A minibinder for coiled-coil domain-containing protein 115

Our target was coiled-coil domain-containing protein 115 from Polyphaga, or possibly one domain of it.

Target sequence: MSEELEKVCETLDKLTLDALTLMEEQIQLKLSLENAMVAGESNLAKTRYILGQNSVSVLQLPSEDAEMTANVKVVDKSEKYLDCKAVEIQKCGGEDVPNPLKWFGVLVPQNLHNAQKMFTQAINYVVDSVNVQRKLEETCVKLKQLKEYKKELLG

Starting binder, 65 residues: RRYRSPAPADEFADELEEIMRKLPRLSGGPRSRSGGRRRSREELKMIAERIKYLKKRLQRERDAR

Co-folded model of the target and the binder:
């Protein structure tokens, strides 16, 4: 019984360290996401300025943001097994999926390419953040359960 | 209460709970309905430094066992 209690306390300490690490990752992902969004928006604003604020083609293409989503999809990986639901990025670019930037033709400013890169990276950060949040919630459930078990051993 | 197991994580329980309560807002949680609830970059960095401190303290107390 004393050996069991010592194992429980060590597991509690490990789970607490894991939770703290996941919290750090969440904060870093949030900061990285903000950086990517600001950079993407800045490049997009420069693109609009270069192409002229009255360009009809720029206004029409932003309304088709759904096609940028078609190049990158977020899918549930898990079939709800082992308490693990993971989200991962399914790359749809390449052979069969058109690159939305080609709709601007051959006169695409480099800033538009940079904006696409930054927003794609932002999507990666969102997916990672969701996965980290799910692991953190799972870790917190384990912590709560183990704390209750520790109380039973002390009783 | 006759016997108490030394578990450093128990000493941090209240602070851990408070930090965990704050984290949903960091990830854009469903409670962002009120304006001004969003944490600034400086607050996020301060929370990250606090978390680093708690990790180091917990590790030191584990090593002292």
């Amino acid at each position: 019984m004393s050996e069991e209690l010592e194992k429980v306390c060590e597991t509690l300490d490990k789970l607490t360290l894991d939770a703290l690490t996941l919290m750090e990752e969440q904060i870093q992902l949030k900061l990285s996401l903000e950086n990517a969004m600001v950079a993407g928006e800045s490049n997009l604003a420069k693109t609009r300025y270069i192409l002229g604020q009255n360009s009809v083609s720029v206004l029409q293409l932003p309304s088709e943001d759904a096609e940028m989503t078609a190049n990158v999809k977020v899918v549930d990986k898990s079939e709800k097994y082992l308490d693990c639901k993971a989200v991962e990025i399914q790359k749809c670019g390449g052979e069969d999926v058109p690159n939305p930037l080609k709709w601007f033709g051959v006169l695409v400013p480099q800033n538009l390419h940079n904006a696409q890169k930054m927003f794609t990276q932002a999507i990666n950060y969102v997916v990672d953040s969701v996965n980290v949040q799910r692991k953190l919630e799972e870790t917190c459930v384990k912590l709560k359960q183990l704390k209750e078990y520790k109380k039973e051993l002390l009783g | 209460r006759r016997y108490r197991s030394p578990a450093p994580a128990d000493e941090f329980a209240d602070e851990l709970e408070e930090i965990m309560r704050k984290l949903p807002r960091l990830s854009g949680g469903p409670r962002s309905r009120s304006g001004g609830r969003r944490r600034s970059r400086e607050e996020l960095k301060m929370i990250a430094e606090r978390i680093k401190y708690l990790k180091k303290r917990l590790q030191r107390e584990r090593d002292a066992r």

The site lay mainly along one target helix, where hydrophobic Leu17, Leu20, Met23, Ile27 and Leu31 ran among charged Asp13, Glu24, Lys30 and Glu34, with Cys140 and Lys150 nearby. The binder rested two helices against it. All structures and binding effects here were computed, and none was measured. Each step made several substitutions in the current lead, at first the starting binder, and was compared with that lead.

Step 1. M20F + L44V + L58Q was predicted to bind far more weakly. In the lead, binder Met20 on the first helix touched target Met23 and Cys140. On the second helix, Leu44 met target Lys30 and Leu31, and Leu58 met target Asp13, Thr16 and Leu17. Reshaping these hydrophobic contacts together may have spoiled the fit, but the variant had no reliable placement to inspect.

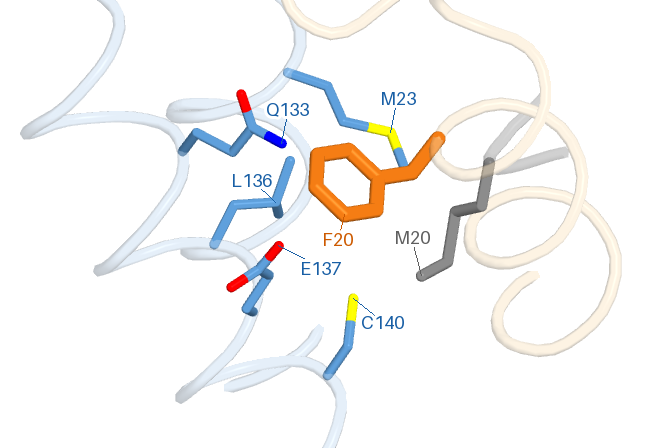
M20F near target Met23, Leu136 and Cys140, with the old side chain gray, the new one orange and target residues blue. In every panel, a dashed line is a polar contact in that particular model; the discussion ignores those that don't recur across predictions.

Step 2. With P8I + D10N + R41L, predicted binding was about unchanged, and the lead stayed. Binder Arg41 had formed a salt bridge with target Glu34 and a hydrogen bond with Asn35, whereas leucine merely lay against Glu34. Binder Asn10 gave up the salt bridge to target Lys150. Either these bonds mattered little, or new contacts compensated: binder Ile8 made a backbone hydrogen bond with target Asp13, and binder Lys45 reached target Leu31.

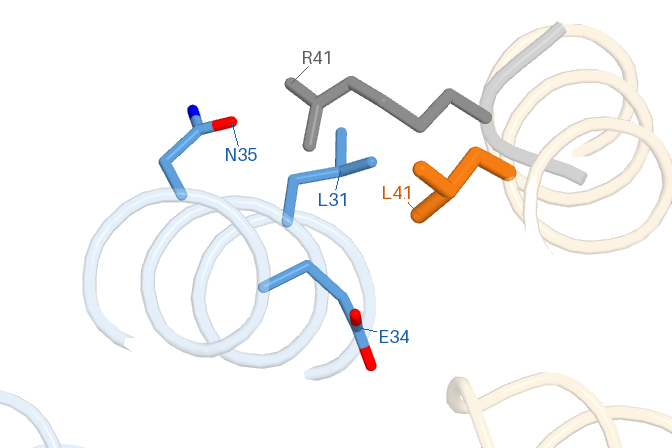
R41L beside target Leu31, Glu34 and Asn35.

Step 3. D10N + I51Y + R62A came out far behind in the prediction. Binder Ile51 had nestled among target Leu20, Met23 and Glu24, where tyrosine may have been too bulky, and alanine was probably too short to replace binder Arg62 against target Asp13 and Leu17. D10N, already tolerated once, seemed less suspect, though no dependable complex emerged to settle it.

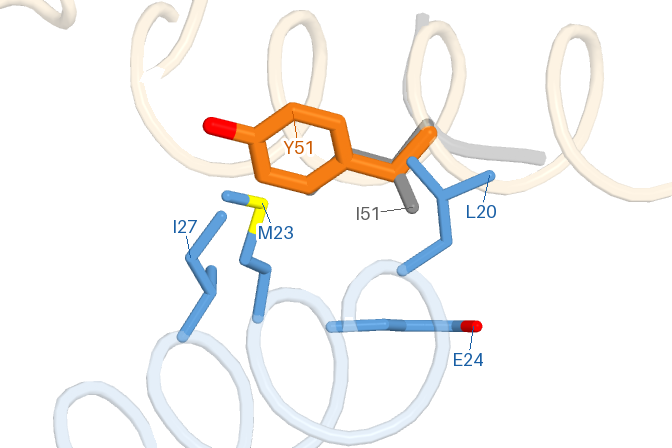
I51Y among target Leu20, Met23, Glu24 and Ile27.

Step 4. Predicted binding was much weaker for P8K + R41D + L58P, whose position on the target was uncertain. Binder residue 8 had only grazed target Asp13, so the other changes were likelier causes. Aspartate at binder position 41 would face the like charge of target Glu34, and proline at 58 could disrupt the second helix.

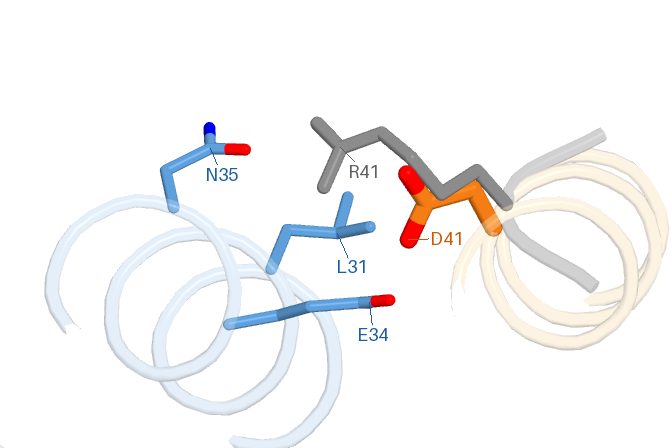
R41D near target Leu31, Glu34 and Asn35.

Step 5. S27M + R50A + L58H was predicted to bind much more weakly. Binder Met27 gained contact with target Gln26 and Lys30, while position 50 stayed clear of the target. Binder His58 hydrogen-bonded to target Asp13 but left Thr16. The binder shifted, its Leu54 leaving target Leu20 and its Arg62 leaving target Leu17. A polar ring may have been a poor substitute for leucine here.

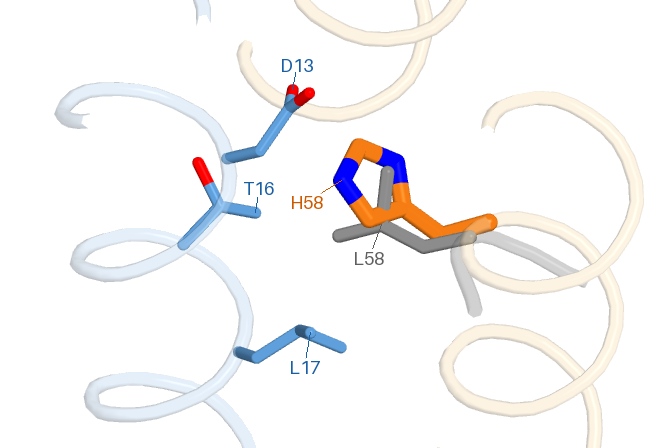
L58H beside target Asp13, Thr16 and Leu17.

Step 6. I51F + K55W + R65K fell far behind in the prediction. Binder Lys55 had lain across target Leu17 and Leu20, bonding to Thr21 and Glu24, and the binder's terminal Arg65 had paired with target Asp13. Large rings one turn apart, at 51 and 55, may have crowded target Leu20, but the model offered no trustworthy arrangement to confirm that.

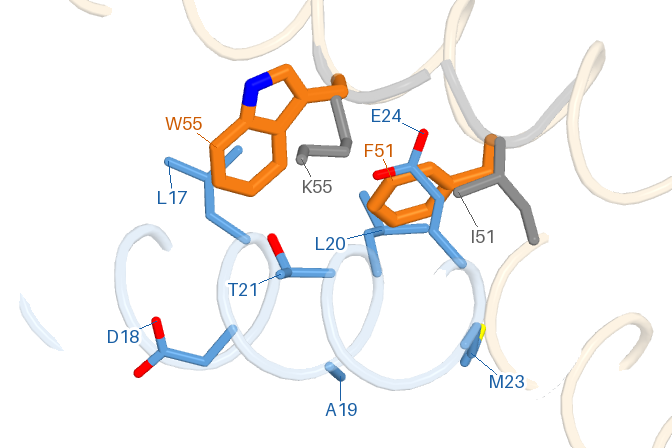
I51F and K55W, laid onto the earlier design's pose, near target Leu17, Leu20, Thr21, Met23 and Glu24.

Step 7. For D10E + M20L + K55W, predicted binding was weaker. Binder Trp55 kept the contacts with target Leu17, Leu20 and Thr21 but lost the Glu24 salt bridge. Binder Glu10 did not hold target Lys150, and binder Leu20 traded target Cys140 for Leu136 while keeping Met23. The lost charge pairs may have contributed, though no substitution could be singled out.

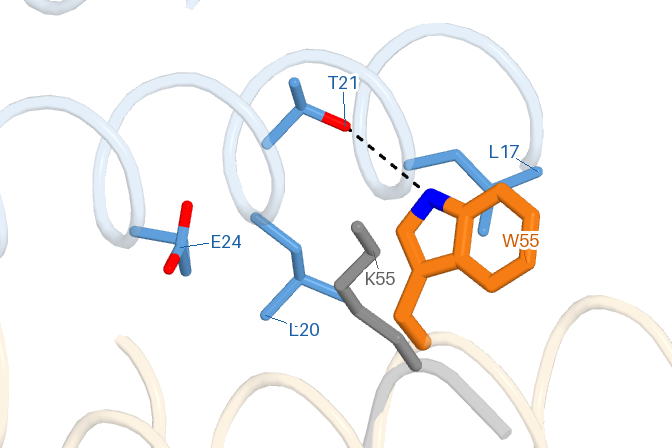
K55W against target Leu17, Leu20, Thr21 and Glu24.

Step 8. P8R + A9Y + R41M came out about level in the prediction and was not kept. Binder Arg8 made a backbone hydrogen bond with target Asp13, and position 9, now tyrosine, moved from target Thr16 to Leu12, Leu143 and Lys147. Binder Met41 lay against target Leu31 and Glu34 without arginine's polar bonds, again suggesting that those were replaceable.

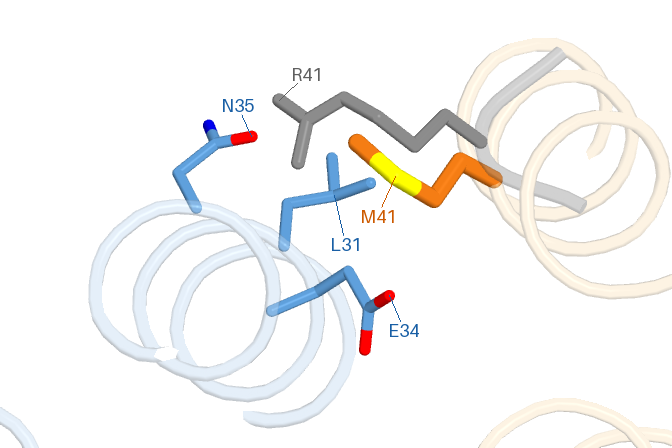
R41M beside target Leu31, Glu34 and Asn35.

Step 9. P6N + S27M + E42R was predicted to bind more tightly and became the current lead. Binder Ser27 had made no lasting contact, but the longer methionine reached target Gln26 and Lys30, with a backbone hydrogen bond to the latter. Binder Asn6 only brushed target Cys9, and Arg42 stayed off the interface, while binder Arg41 and Lys45 made new contacts with target Leu31. Met27 was a plausible contributor, which pointed further suspicion at His58 in step 5.

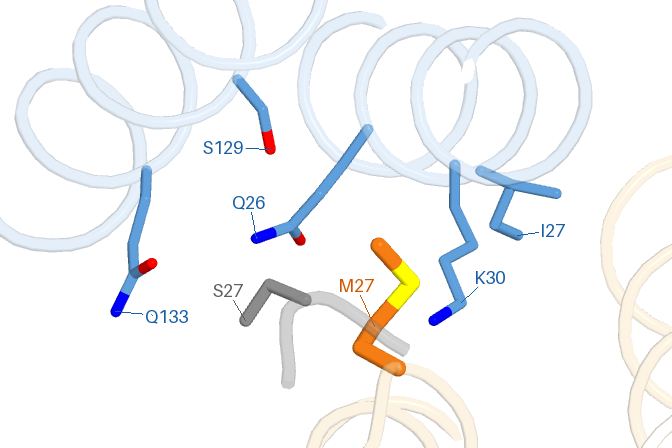
S27M near target Gln26, Ile27 and Lys30.

Step 10. Predicted binding was far weaker with L26V + R37Q + L58E. Binder Glu58 still touched target Thr16 and Leu17, but brought a negative charge close to Asp13, a likely source of repulsion. The binder shifted: its Val26 met target Ser129, Val130 and Gln133, and its Met27 lost target Gln26 and Lys30. At binder position 37, only a faint contact with target Glu34 disappeared.

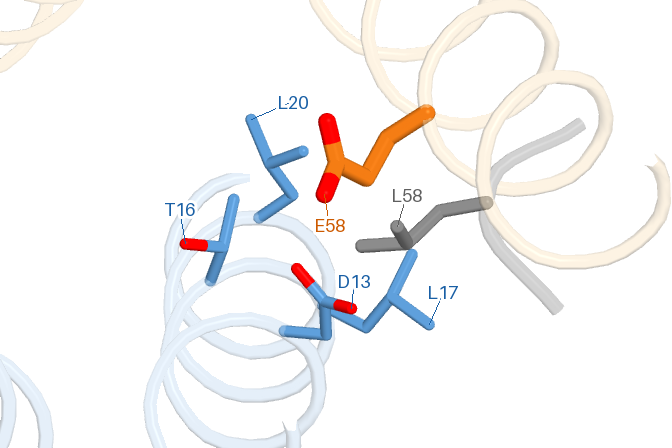
L58E near target Asp13, Thr16, Leu17 and Leu20.

Step 11. R4G + K55R + R62F left predicted binding much the same, so the lead stood. Binder Arg55 kept the salt bridge to target Glu24 but lost Leu17 and the hydrogen bond to Thr21. Binder Phe62 added target Glu10 and Lys14 to arginine's contacts, perhaps offsetting that loss. Binder position 4 had no steady partner either way.

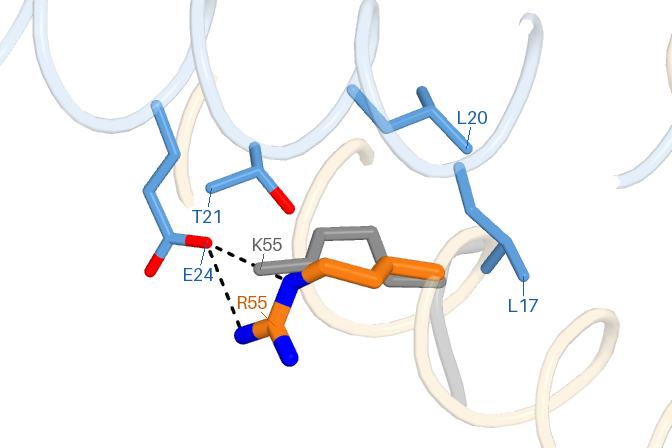
K55R beside target Leu17, Leu20, Thr21 and Glu24.

Step 12. I47L + K55F + L58M came out ahead in the prediction and took over as the current lead. Binder Phe55 gave up lysine's bonds to target Thr21 and Glu24 but still covered Leu17 and Leu20. Binder Leu47 kept target Ile27, and binder Met58 kept target Thr16 and Leu17. With the partners so similar, a snugger hydrophobic fit was a possible explanation, supported by new contacts such as binder Ile19 against target Met23.

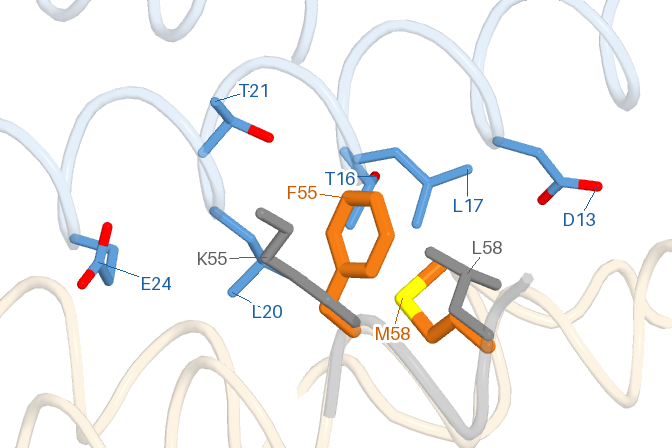
K55F and L58M along target Asp13, Thr16, Leu17, Leu20, Thr21 and Glu24.

Step 13. D10N + R41K + F55V was predicted to bind more weakly. Binder Asn10 lost target Lys150, binder Lys41 lost the salt bridge to target Glu34, and binder Pro8 and Ala9 let go of target Asp13. Binder Val55 still touched target Leu17 and Leu20, though presumably covering less of them. Since both salt bridges had been dispensable in step 2, the small valine was a reasonable suspect.

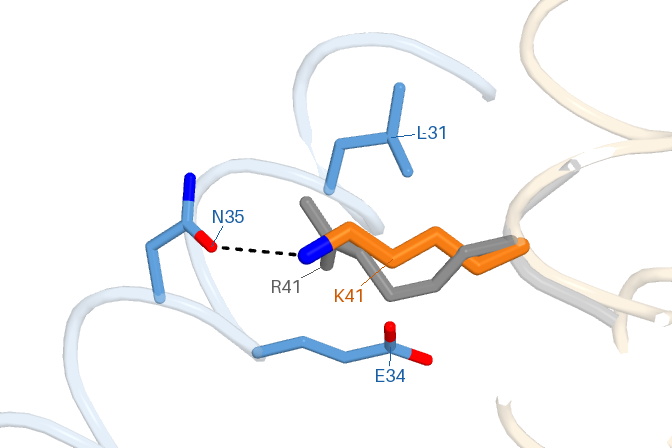
R41K near target Leu31, Glu34 and Asn35.

Step 14. With P8V + D10E + R62Y, predicted binding was stronger, and this became the current lead. Binder Arg62 had been touching only target Leu17, whereas tyrosine spread over target Glu10, Asp13 and Lys14 and hydrogen-bonded to Glu10. Binder Val8, which unlike proline has a backbone NH, gained a backbone hydrogen bond with target Asp13. Binder Glu10 preserved the pairing with target Lys150. Together these apparently outweighed losses that included binder Arg65's salt bridge to target Asp13.

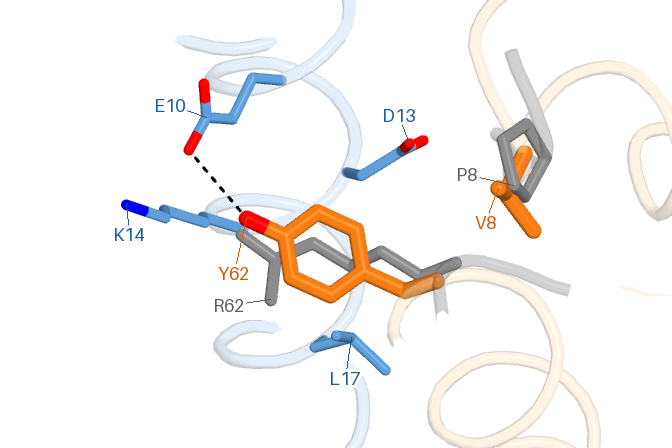
R62Y and P8V around target Glu10, Asp13, Lys14 and Leu17.

Step 15. S5E + L23F + K52R made little difference to predicted binding and was set aside. Binder Phe23 added target Gln26 and Leu136 to leucine's partners, Met23 and Ile27, and binder Arg52 formed a salt bridge with target Glu24. Possibly cancelling these gains, binder positions 5 and 27 lost their backbone hydrogen bonds to target Lys150 and Lys30, respectively.

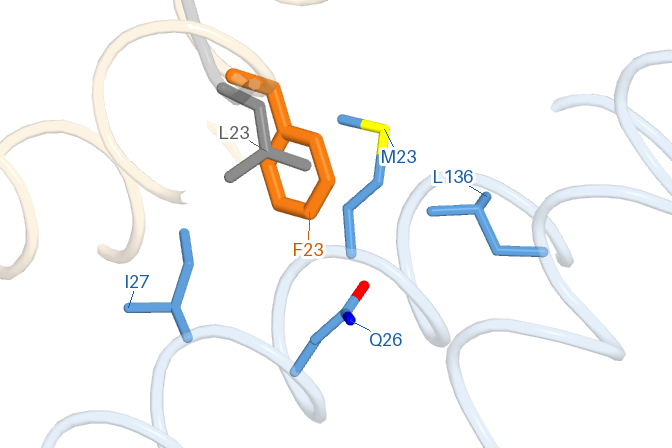
L23F among target Met23, Gln26, Ile27 and Leu136.

Step 16. S5E + L23F + F55R finished roughly even in the prediction, leaving the lead in place. Binder Phe23 again made its broader contact, and binder Glu5 again lacked the bond to target Lys150. Binder Arg55 exchanged target Leu17 for Thr21 and a salt bridge with Glu24, while keeping Leu20. More contacts did not amount to a predicted gain.

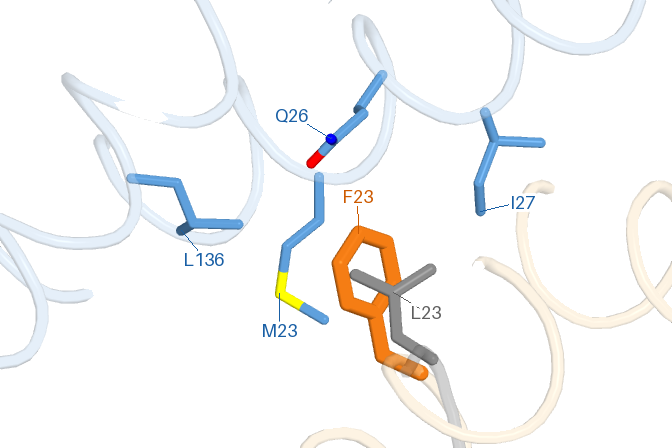
L23F against target Met23, Gln26, Ile27 and Leu136.

Step 17. Predicted binding was essentially unchanged by G29A + S34E + F55R, which was not adopted. Binder positions 29 and 34 had no steady target partners before or after. Binder Arg55 lay against target Leu20 and hydrogen-bonded to Thr21 and the backbone of Leu17. A long side chain with a polar tip apparently served about as well as phenylalanine.

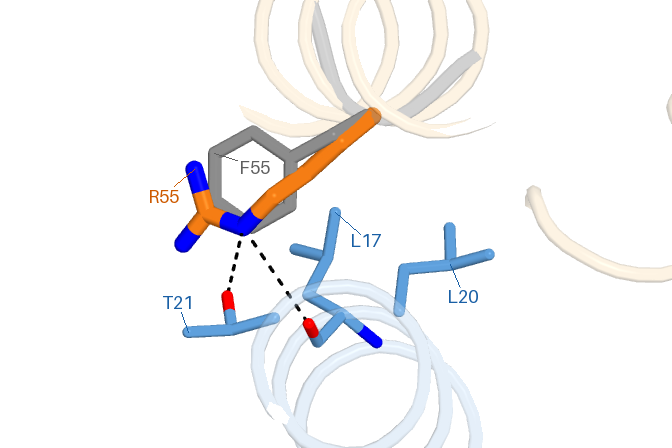
F55R beside target Leu17, Leu20 and Thr21.

The best design overall came from step 14 and carried P6N + P8V + D10E + S27M + E42R + I47L + K55F + L58M + R62Y. It was predicted to bind far more tightly than the starting binder, with a confidently modelled interface.

Final sequence: RRYRSNAVAEEFADELEEIMRKLPRLMGGPRSRSGGRRRSRRELKMLAERIKYLFKRMQREYDAR

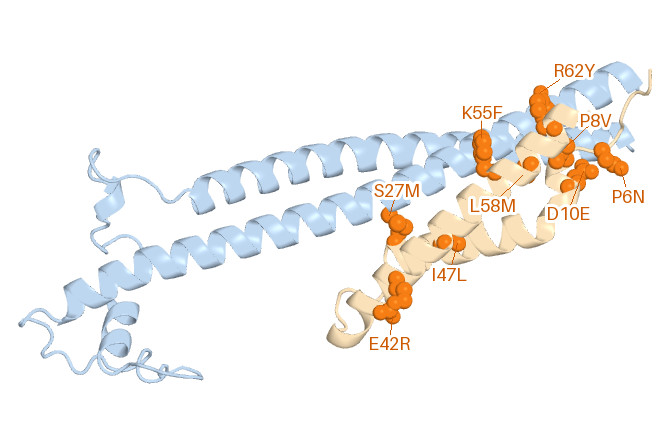
The final complex, with the target pale blue, the binder pale orange and side chains that differ from the start as orange spheres.

So what did this target want? Substitutions always came in groups, so these are inferences. The predictions favored a continuous hydrophobic surface, with binder Leu16, Ile19, Met20, Leu23, Leu44, Leu47, Ile51 and Leu54 covering target Leu20, Met23 and Ile27. They favored leucine or methionine at binder position 58 against target Thr16 and Leu17, and phenylalanine or arginine at 55 over target Leu20. At the edges, they favored binder Met27 reaching target Gln26 and Lys30, binder Tyr62 against target Glu10 and Lys14, and a backbone at binder position 8 free to bond with target Asp13. The salt bridges from binder positions 10 and 41 appeared negotiable.

As for what to avoid, predicted binding was much weaker in every variant with a polar residue or proline at binder position 58, an aromatic ring at 51, or aspartate at 41 facing target Glu34. Variants with tryptophan or valine at 55 also came out behind in the prediction.